The starting design was a 79-residue, three-helix minibinder set against a D-isomer specific 2-hydroxyacid dehydrogenase catalytic domain-containing protein.

Target sequence: MTVSTELKDYVLDLYHPDALDLIQNIPGIQAILPGDPRMGTWHSDADGLMVRSDSRLTERDFAKAQRLRVVVKQDVGVDNIDLNAAKKRSITVHNTPLSTGH

Starting binder: PEEFEEYLEEAKEKVKKLKNDEDDEKLKKALDKIEKAIEKIEDYPDDPGAEDYLVQLLEILYIIEYLMRRRRRRRRRRR

Co-folded model of the target and the binder:
């Protein structure tokens, strides 16, 4: 199918190899992993991001990422994401596990 | 601890809900694999990194839920 209806999920950090295998097998989602040449262009077409403690997402990142609507992050004692910038742009940030953030 | 058990329960409920909401067999099969991974974590909770892997599975489940909700809105609506 030449017209892509797949949603793009960029995985910005290192994940367990089995988790990467699982996300790569989800119909309708194209997972783009570390090491992929497209990683440097995620701002242009990411629909979702998976991040952990090593990535930093700034207001500039959210301003550039016009298609981004959801970030799922690990928020265990690390606040590397500008939550206010995300809220301003109606970008959902899901903390996993639970976060009682400010 | 209690948080680990809560994460297990959350993951098990989320994957079951997603499977129940979907009639795409390929997606259900993918969700079955995630469910099996959760069960393996439950069986081996003392493995190094078990909690971290469980959190990663939760991240995957949330990404699926949100992205599939957008896809449903575009092409197919709730049944």
């Amino acid at each position: 199918m030449t017209v892509s209806t797949e949603l793009k999920d960029y995985v910005l950090d290192l994940y367990h190899p089995d988790a990467l295998d699982l996300i790569q097998n989800i119909p309708g989602i194209q997972a783009i992993l570390p090491g992929d040449p497209r990683m440097g262009t995620w701002h242009s077409d990411a629909d979702g991001l998976m991040v952990r403690s090593d990535s930093r997402l700034t207001e500039r990142d959210f301003a550039k990422a016009q298609r981004l609507r959801v970030v799922v992050k690990q928020d265990v004692g690390v606040d590397n994401i500008d939550l206010n910038a995300a809220k301003k742009r109606s970008i959902t940030v899901h903390n996993t596990p639970l976060s009682t953030g400010h | 601890p209690e948080e680990f058990e809560e994460y297990l329960e959350e993951a098990k409920e989320k994957v079951k809900k997603l499977k129940n909401d979907e009639d795409d067999e390929k997606l259900k099969k993918a969700l079955d694999k995630i469910e099996k991974a959760i069960e393996k974590i439950e069986d081996y909770p003392d493995d190094p990194g078990a909690e971290d892997y469980l959190v990663q599975l939760l991240e995957i489940l949330y990404i699926i839920e949100y992205l599939m909700r957008r896809r449903r809105r575009r092409r197919r609506r709730r049944r």

All structures and binding outcomes here were computed, and none came from an assay.

The binder's third helix carried most of the interface. Its Asp52 and Arg70 formed salt bridges with target Arg52 and Asp47, and between them its Ile60, Ile63, Ile64 and Leu67 lay along a largely nonpolar surface. The second helix rested on target Leu22, Ile26 and Pro27, while the first reached target Pro97. A script made each design by editing the current lead, and edits were kept only when predicted binding improved.

## Design 1: positions 34 and 60

The binder received glutamate in place of Ile34, which had touched target Leu22, and phenylalanine in place of Ile60, which had touched target Ala19 and Ile23. By the model's reckoning, this was a weaker binder than the starting design. Both kept those partners, and the ring added target Tyr15, Leu20 and Met50. Crowding by the ring, or a charge beside leucine, may have been responsible.

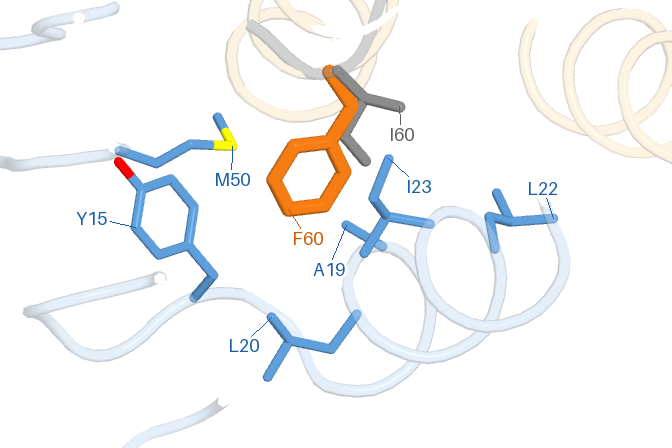
Phenylalanine (orange) in place of Ile60 (gray), with target residues including Tyr15, Ala19, Ile23 and Met50 in blue. In every panel, a dashed line is a polar contact in that particular model; the description keeps to bonds found in a majority of the models.

## Design 2: positions 53 and 71

Phenylalanine went in place of Tyr53, which had lain against target His16, Asp18 and Ala19, and lysine in place of Arg71, beside target Leu7. Against the current lead, the pair likely tied on binding. Contacts were unchanged, suggesting that the tyrosine hydroxyl was dispensable.

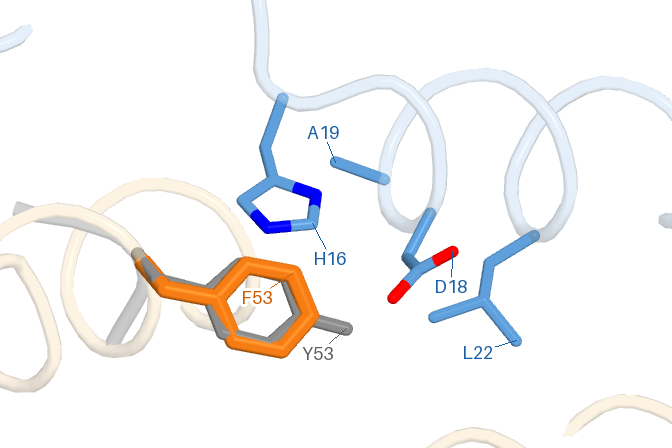
Phenylalanine in place of Tyr53, with target His16, Asp18, Ala19 and Leu22.

## Design 3: positions 52, 53 and 59

The third helix took glutamate in place of Asp52, phenylalanine in place of Tyr53 and leucine in place of Glu59. Asp52 had bonded to target Arg52 and Gln74; Glu59 had hydrogen-bonded to target Tyr15 and touched Val72 and Thr96. These edits were expected to strengthen the complex, and the design became the current lead.

Glu52 kept the salt bridge, Phe53 added target Leu22, and Leu59 settled against target Val72, Lys73, Gln74 and Thr96. Leucine plausibly avoided the cost of burying a charge, though its contribution was not isolated.

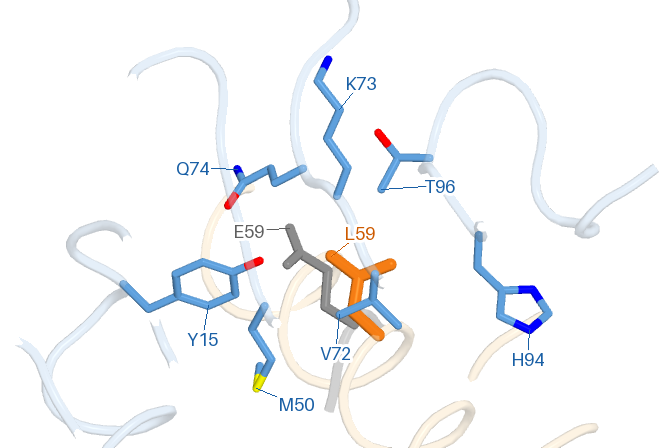
Leucine in place of Glu59, with target Tyr15, Val72, Lys73, Gln74 and Thr96.

## Design 4: positions 3, 28 and 71

This design had aspartate in place of Glu3, alanine in place of Lys28 and methionine in place of Arg71. Only Arg71 had held a steady contact, by now a salt bridge to target Glu6. The modelled complex bound less tightly than the current lead. Met71 lay against target Leu7, Asp3 grazed target Ser99, and Ala28 found no partner. Losing the charge pair may explain the decline.

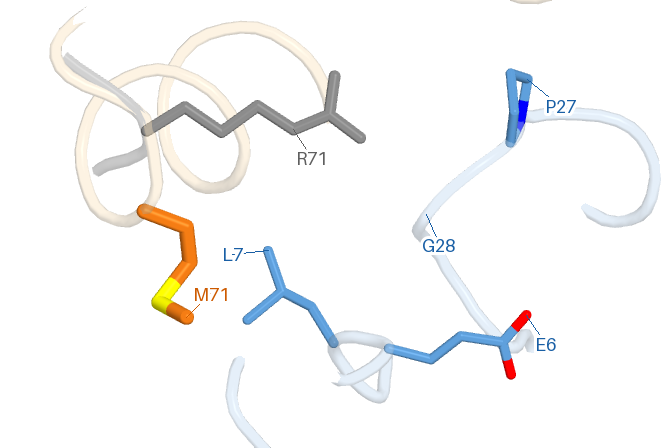
Methionine in place of Arg71, with target Glu6 and Leu7.

## Design 5: positions 7 and 55

Asparagine went in place of Tyr7, which had touched target Thr96, and serine in place of Val55, which had touched target Gln74 and Thr96. Afterwards, the binder was predicted to hold on more loosely than the current lead. Ser55 hydrogen-bonded to target Gln74, but Asn7 only brushed target Thr96 and Pro97. The smaller, polar side chains probably covered this loop less well.

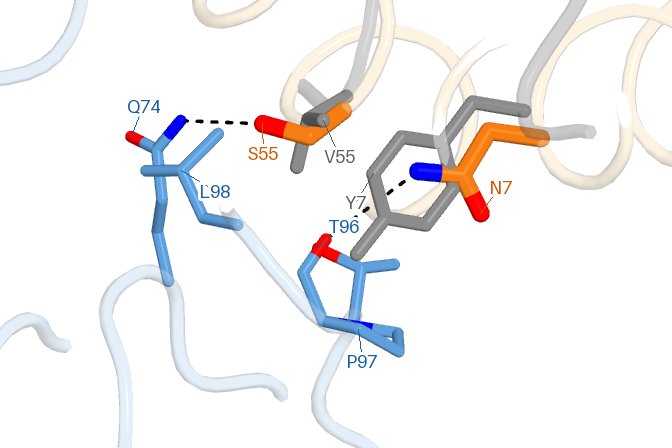
Serine in place of Val55 and asparagine in place of Tyr7, with target Gln74, Thr96 and Pro97.

## Design 6: positions 66 and 71

Glutamate in place of Tyr66 accompanied methionine in place of Arg71. The tyrosine had covered target Leu7, Arg69 and Val70, while the arginine had paired with target Glu6. Together, the edits compromised predicted affinity. Glu66 retained only target Val70, and Met71 moved to target Leu7 and Gly28. Lost aromatic packing, the lost salt bridge or both could account for this.

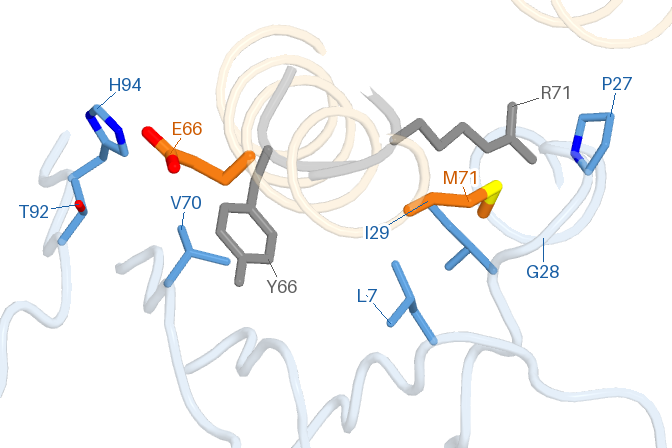
Glutamate in place of Tyr66 and methionine in place of Arg71, with target Leu7, Gly28 and Val70.

## Design 7: positions 7, 71 and 74

The edits were asparagine in place of Tyr7, methionine in place of Arg71 and alanine in place of Arg74. The tyrosine had touched target Thr96, and both arginines had paired with target Glu6. The model judged this a weaker binder than the current lead. Asn7 shifted to target Leu98, Met71 met target Leu7, and Ala74 had no lasting contact. Removing both salt bridges may have contributed.

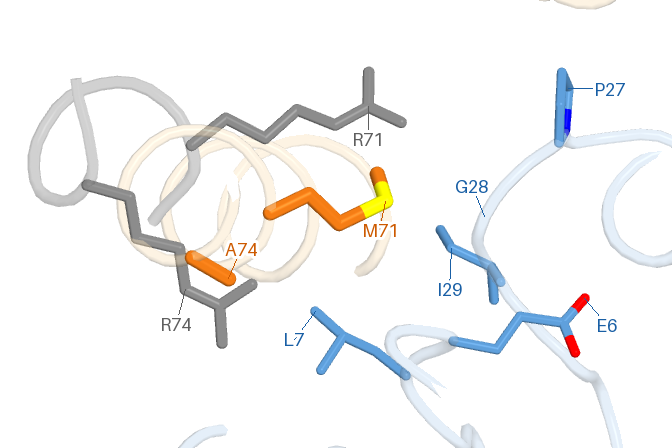
Methionine in place of Arg71 and alanine in place of Arg74, with target Glu6 and Leu7.

## Design 8: positions 6 and 56

Isoleucine went in place of the binder's Glu6, which had no steady partner, and alanine in place of Gln56. The glutamine had touched target Tyr15 and Ala19 and hydrogen-bonded to target Gln74 and the His16 backbone. The pair likely won on binding, and this design became the current lead.

Ala56 touched only target Tyr15, Ile6 stayed off the interface, and binder Glu52 gained a backbone hydrogen bond to target Gln74. A small residue at 56 may have let the helix seat better, although neither edit was tested alone.

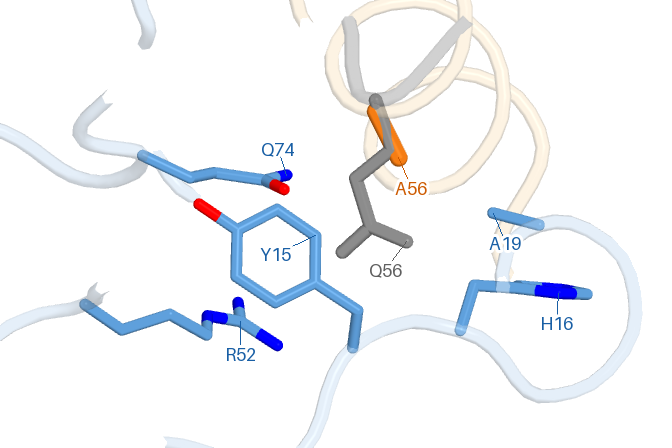
Alanine in place of Gln56, with target Tyr15, His16, Ala19 and Gln74.

## Design 9: positions 3, 7 and 71

This design had aspartate in place of Glu3, asparagine in place of Tyr7 and methionine in place of Arg71. In the current lead, Glu3 touched target Thr100, Tyr7 hydrogen-bonded to the target's Thr96 backbone, and Arg71 skimmed target Pro27 and Gly28. The computed complex bound less tightly. Asp3 and Asn7 merely grazed target Leu98 and Pro97, respectively, while Met71 met target Leu7 and Gly28. A looser grip by the first helix was one plausible cause.

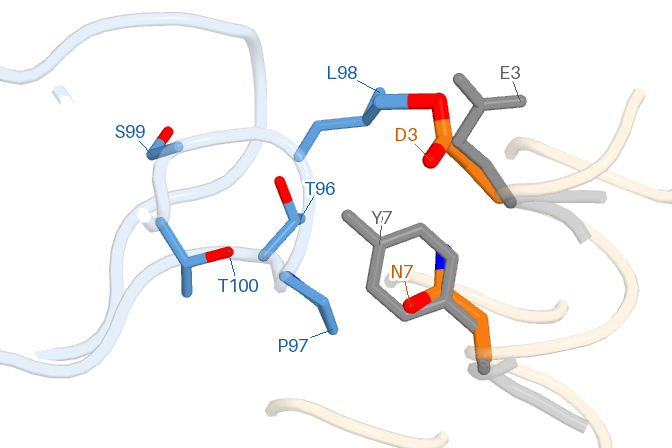
Asparagine in place of Tyr7 and aspartate in place of Glu3, with target Thr96 through Thr100.

## Design 10: positions 7, 30 and 56

Valine went in place of Tyr7, arginine in place of Ala30 and valine in place of Ala56. The old residues had touched target Thr96, Ile26 and Tyr15, respectively. After these edits, the binder was predicted to hold on far more loosely than the current lead.

Val7 met target Pro97, Val56 added target Ala19, and Arg30 spread over target Asn25 to Pro27, hydrogen-bonding to the backbone. Enlarging two closely packed alanines may have disturbed the fit, compounding the loss of the tyrosine.

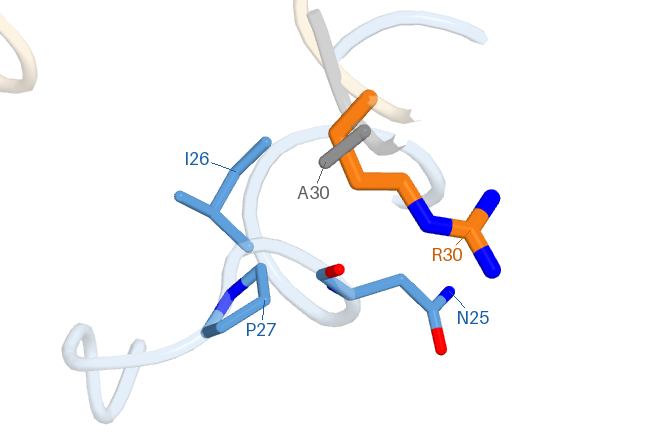
Arginine in place of Ala30, with target Asn25, Ile26 and Pro27.

## Design 11: positions 10 and 71

Lysine in place of Glu10, which had no steady contact, joined methionine in place of Arg71, which had skimmed target Pro27 and Gly28. Introduced together, they lowered predicted affinity. Lys10 found no partner, and Met71 touched target Leu7. Small gains and losses elsewhere offered no clear explanation.

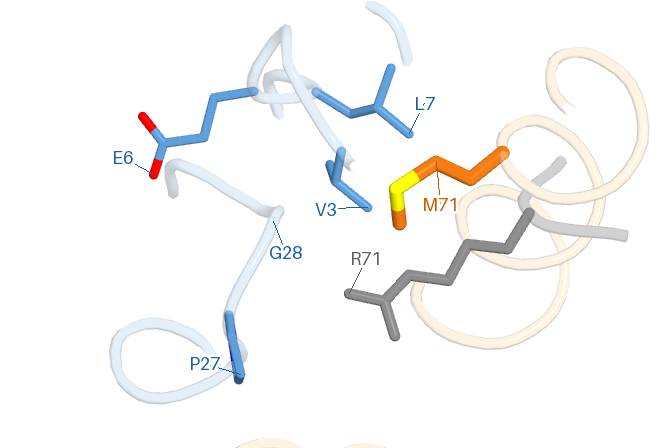
Methionine in place of Arg71, with target Glu6, Leu7, Pro27 and Gly28.

## Design 12: positions 3 and 55

Aspartate went in place of Glu3, beside target Thr100, and serine in place of Val55, beside target Gln74 and Thr96. By the model's reckoning, this was about as good a binder as the current lead. Asp3 grazed target Leu98, while Ser55 touched target Gln74 and Leu98 and hydrogen-bonded to Thr96, perhaps offsetting lost valine packing.

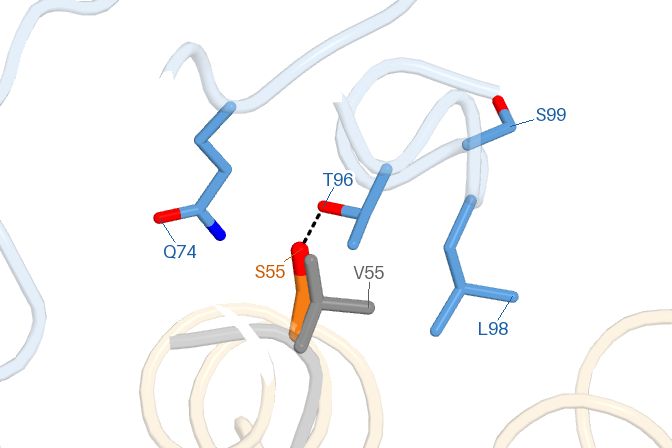
Serine in place of Val55, with target Gln74, Thr96 and Leu98.

## Design 13: positions 3 and 78

Aspartate in place of Glu3, which had touched target Thr100, came with alanine in place of Arg78, an unengaged tail residue. Against the current lead, they likely tied on binding. Asp3 moved to target Ser99 and Ala78 remained free, suggesting that both positions were peripheral.

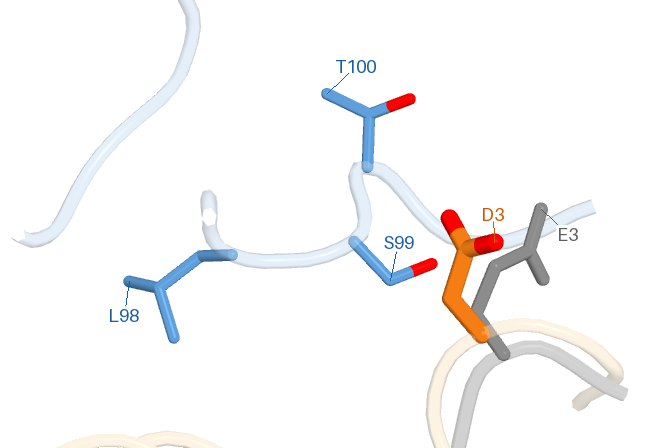
Aspartate in place of Glu3, with target Leu98, Ser99 and Thr100.

## Design 14: positions 7 and 71

Asparagine went in place of Tyr7, the partner of target Thr96, and methionine in place of Arg71, near target Pro27 and Gly28. The edits were expected to weaken the complex. Met71 touched target Leu7 and Gly28, but Asn7 made no steady contact. Losing the tyrosine's packing and hydrogen bond was a likely factor, though methionine could have shared the blame.

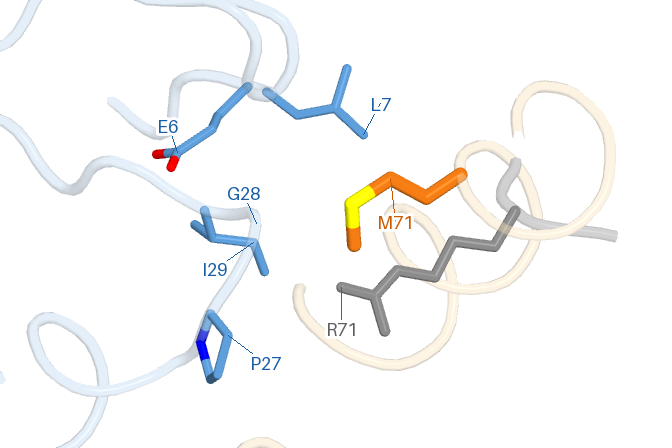
Methionine in place of Arg71, with target Leu7, Pro27 and Gly28.

## Design 15: positions 3 and 23

The binder took aspartate in place of Glu3, next to target Thr100, and glutamate in place of Asp23, a loop residue without a steady partner. The modelled complex bound about as tightly as the current lead. Asp3 only brushed target Thr100 and Glu23 stayed clear, so these charge-preserving edits probably disturbed little.

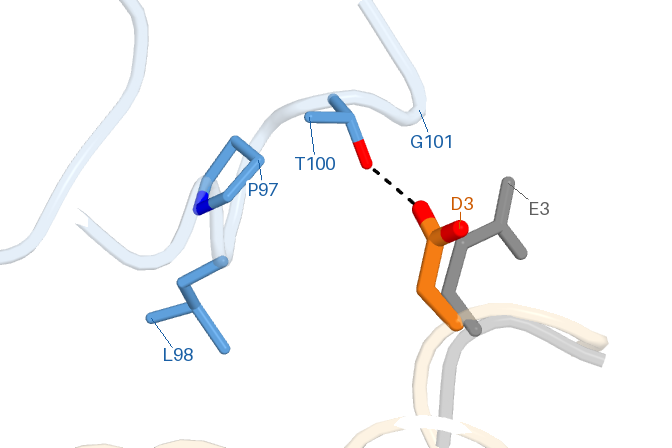
Aspartate in place of Glu3, with target Pro97, Leu98 and Thr100.

## Design 16: positions 34, 49 and 55

The edits were tryptophan in place of Ile34, asparagine in place of Gly49 and asparagine in place of Val55. Ile34 had touched target Leu22, the loop glycine had grazed target His16, and Val55 had touched target Gln74 and Thr96. The binder was predicted to hold on far more loosely than the current lead.

Trp34 added target Ile26 and a hydrogen bond to the target's Leu22 backbone. Asn49 still grazed target His16, and Asn55 bonded to the target's Leu98 backbone. Binder Tyr7, Glu52 and Ala56 all lost packing, suggesting that the larger residues had shifted the binder.

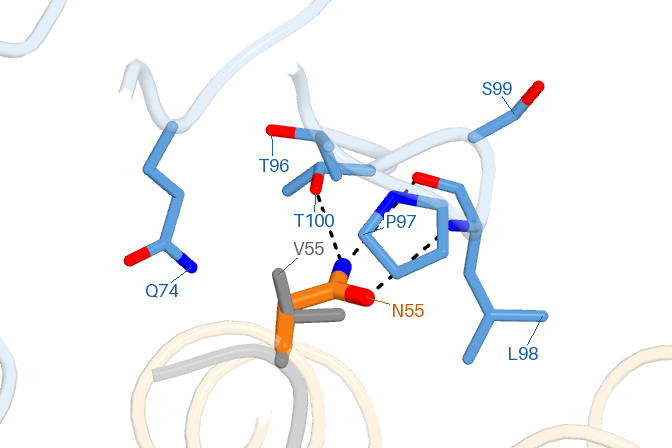
Asparagine in place of Val55, with target Gln74, Thr96, Pro97 and Leu98.

## The final design and the target's preferences

Design 8 was the best overall, with a confidently modelled interface and better predicted binding than the start. It carried Glu52, Phe53 and Leu59 from design 3, plus Ile6 and Ala56.

Final binder: PEEFEIYLEEAKEKVKKLKNDEDDEKLKKALDKIEKAIEKIEDYPDDPGAEEFLVALLLILYIIEYLMRRRRRRRRRRR

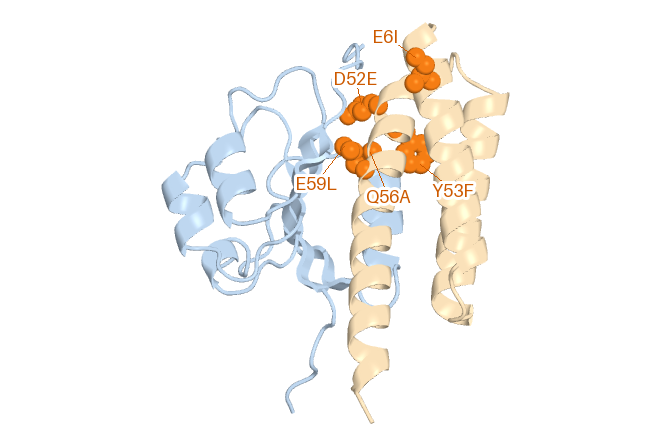
The final complex, with the target pale blue, the binder pale orange and side chains that differ from the start as orange spheres.

The predictions favored a third helix with a nonpolar face: an aromatic ring at 53, alanine at 56, leucine at 59, isoleucine at 60 and tyrosine at 66, alongside the unedited Ile63, Ile64 and Leu67. Charge pairs flanked that face, with an acid at 52 for target Arg52 and arginine at 70 for target Asp47. On the other helices, they favored keeping Tyr7 against target Thr96, Ala30 against target Ile26 and Ile34 against target Leu22.

Conservative edits at binder positions 3 and 23 and alanine at 78 were tolerated, as was serine at 55 in one pairing. Because edits always came in groups, single-position preferences remained inferences. With that caveat, the predictions favored avoiding replacement of Tyr7, methionine at 71, acids at 34 or 66, phenylalanine at 60 and, above all, the combinations that added bulk at 30 and 56 or at 34, 49 and 55.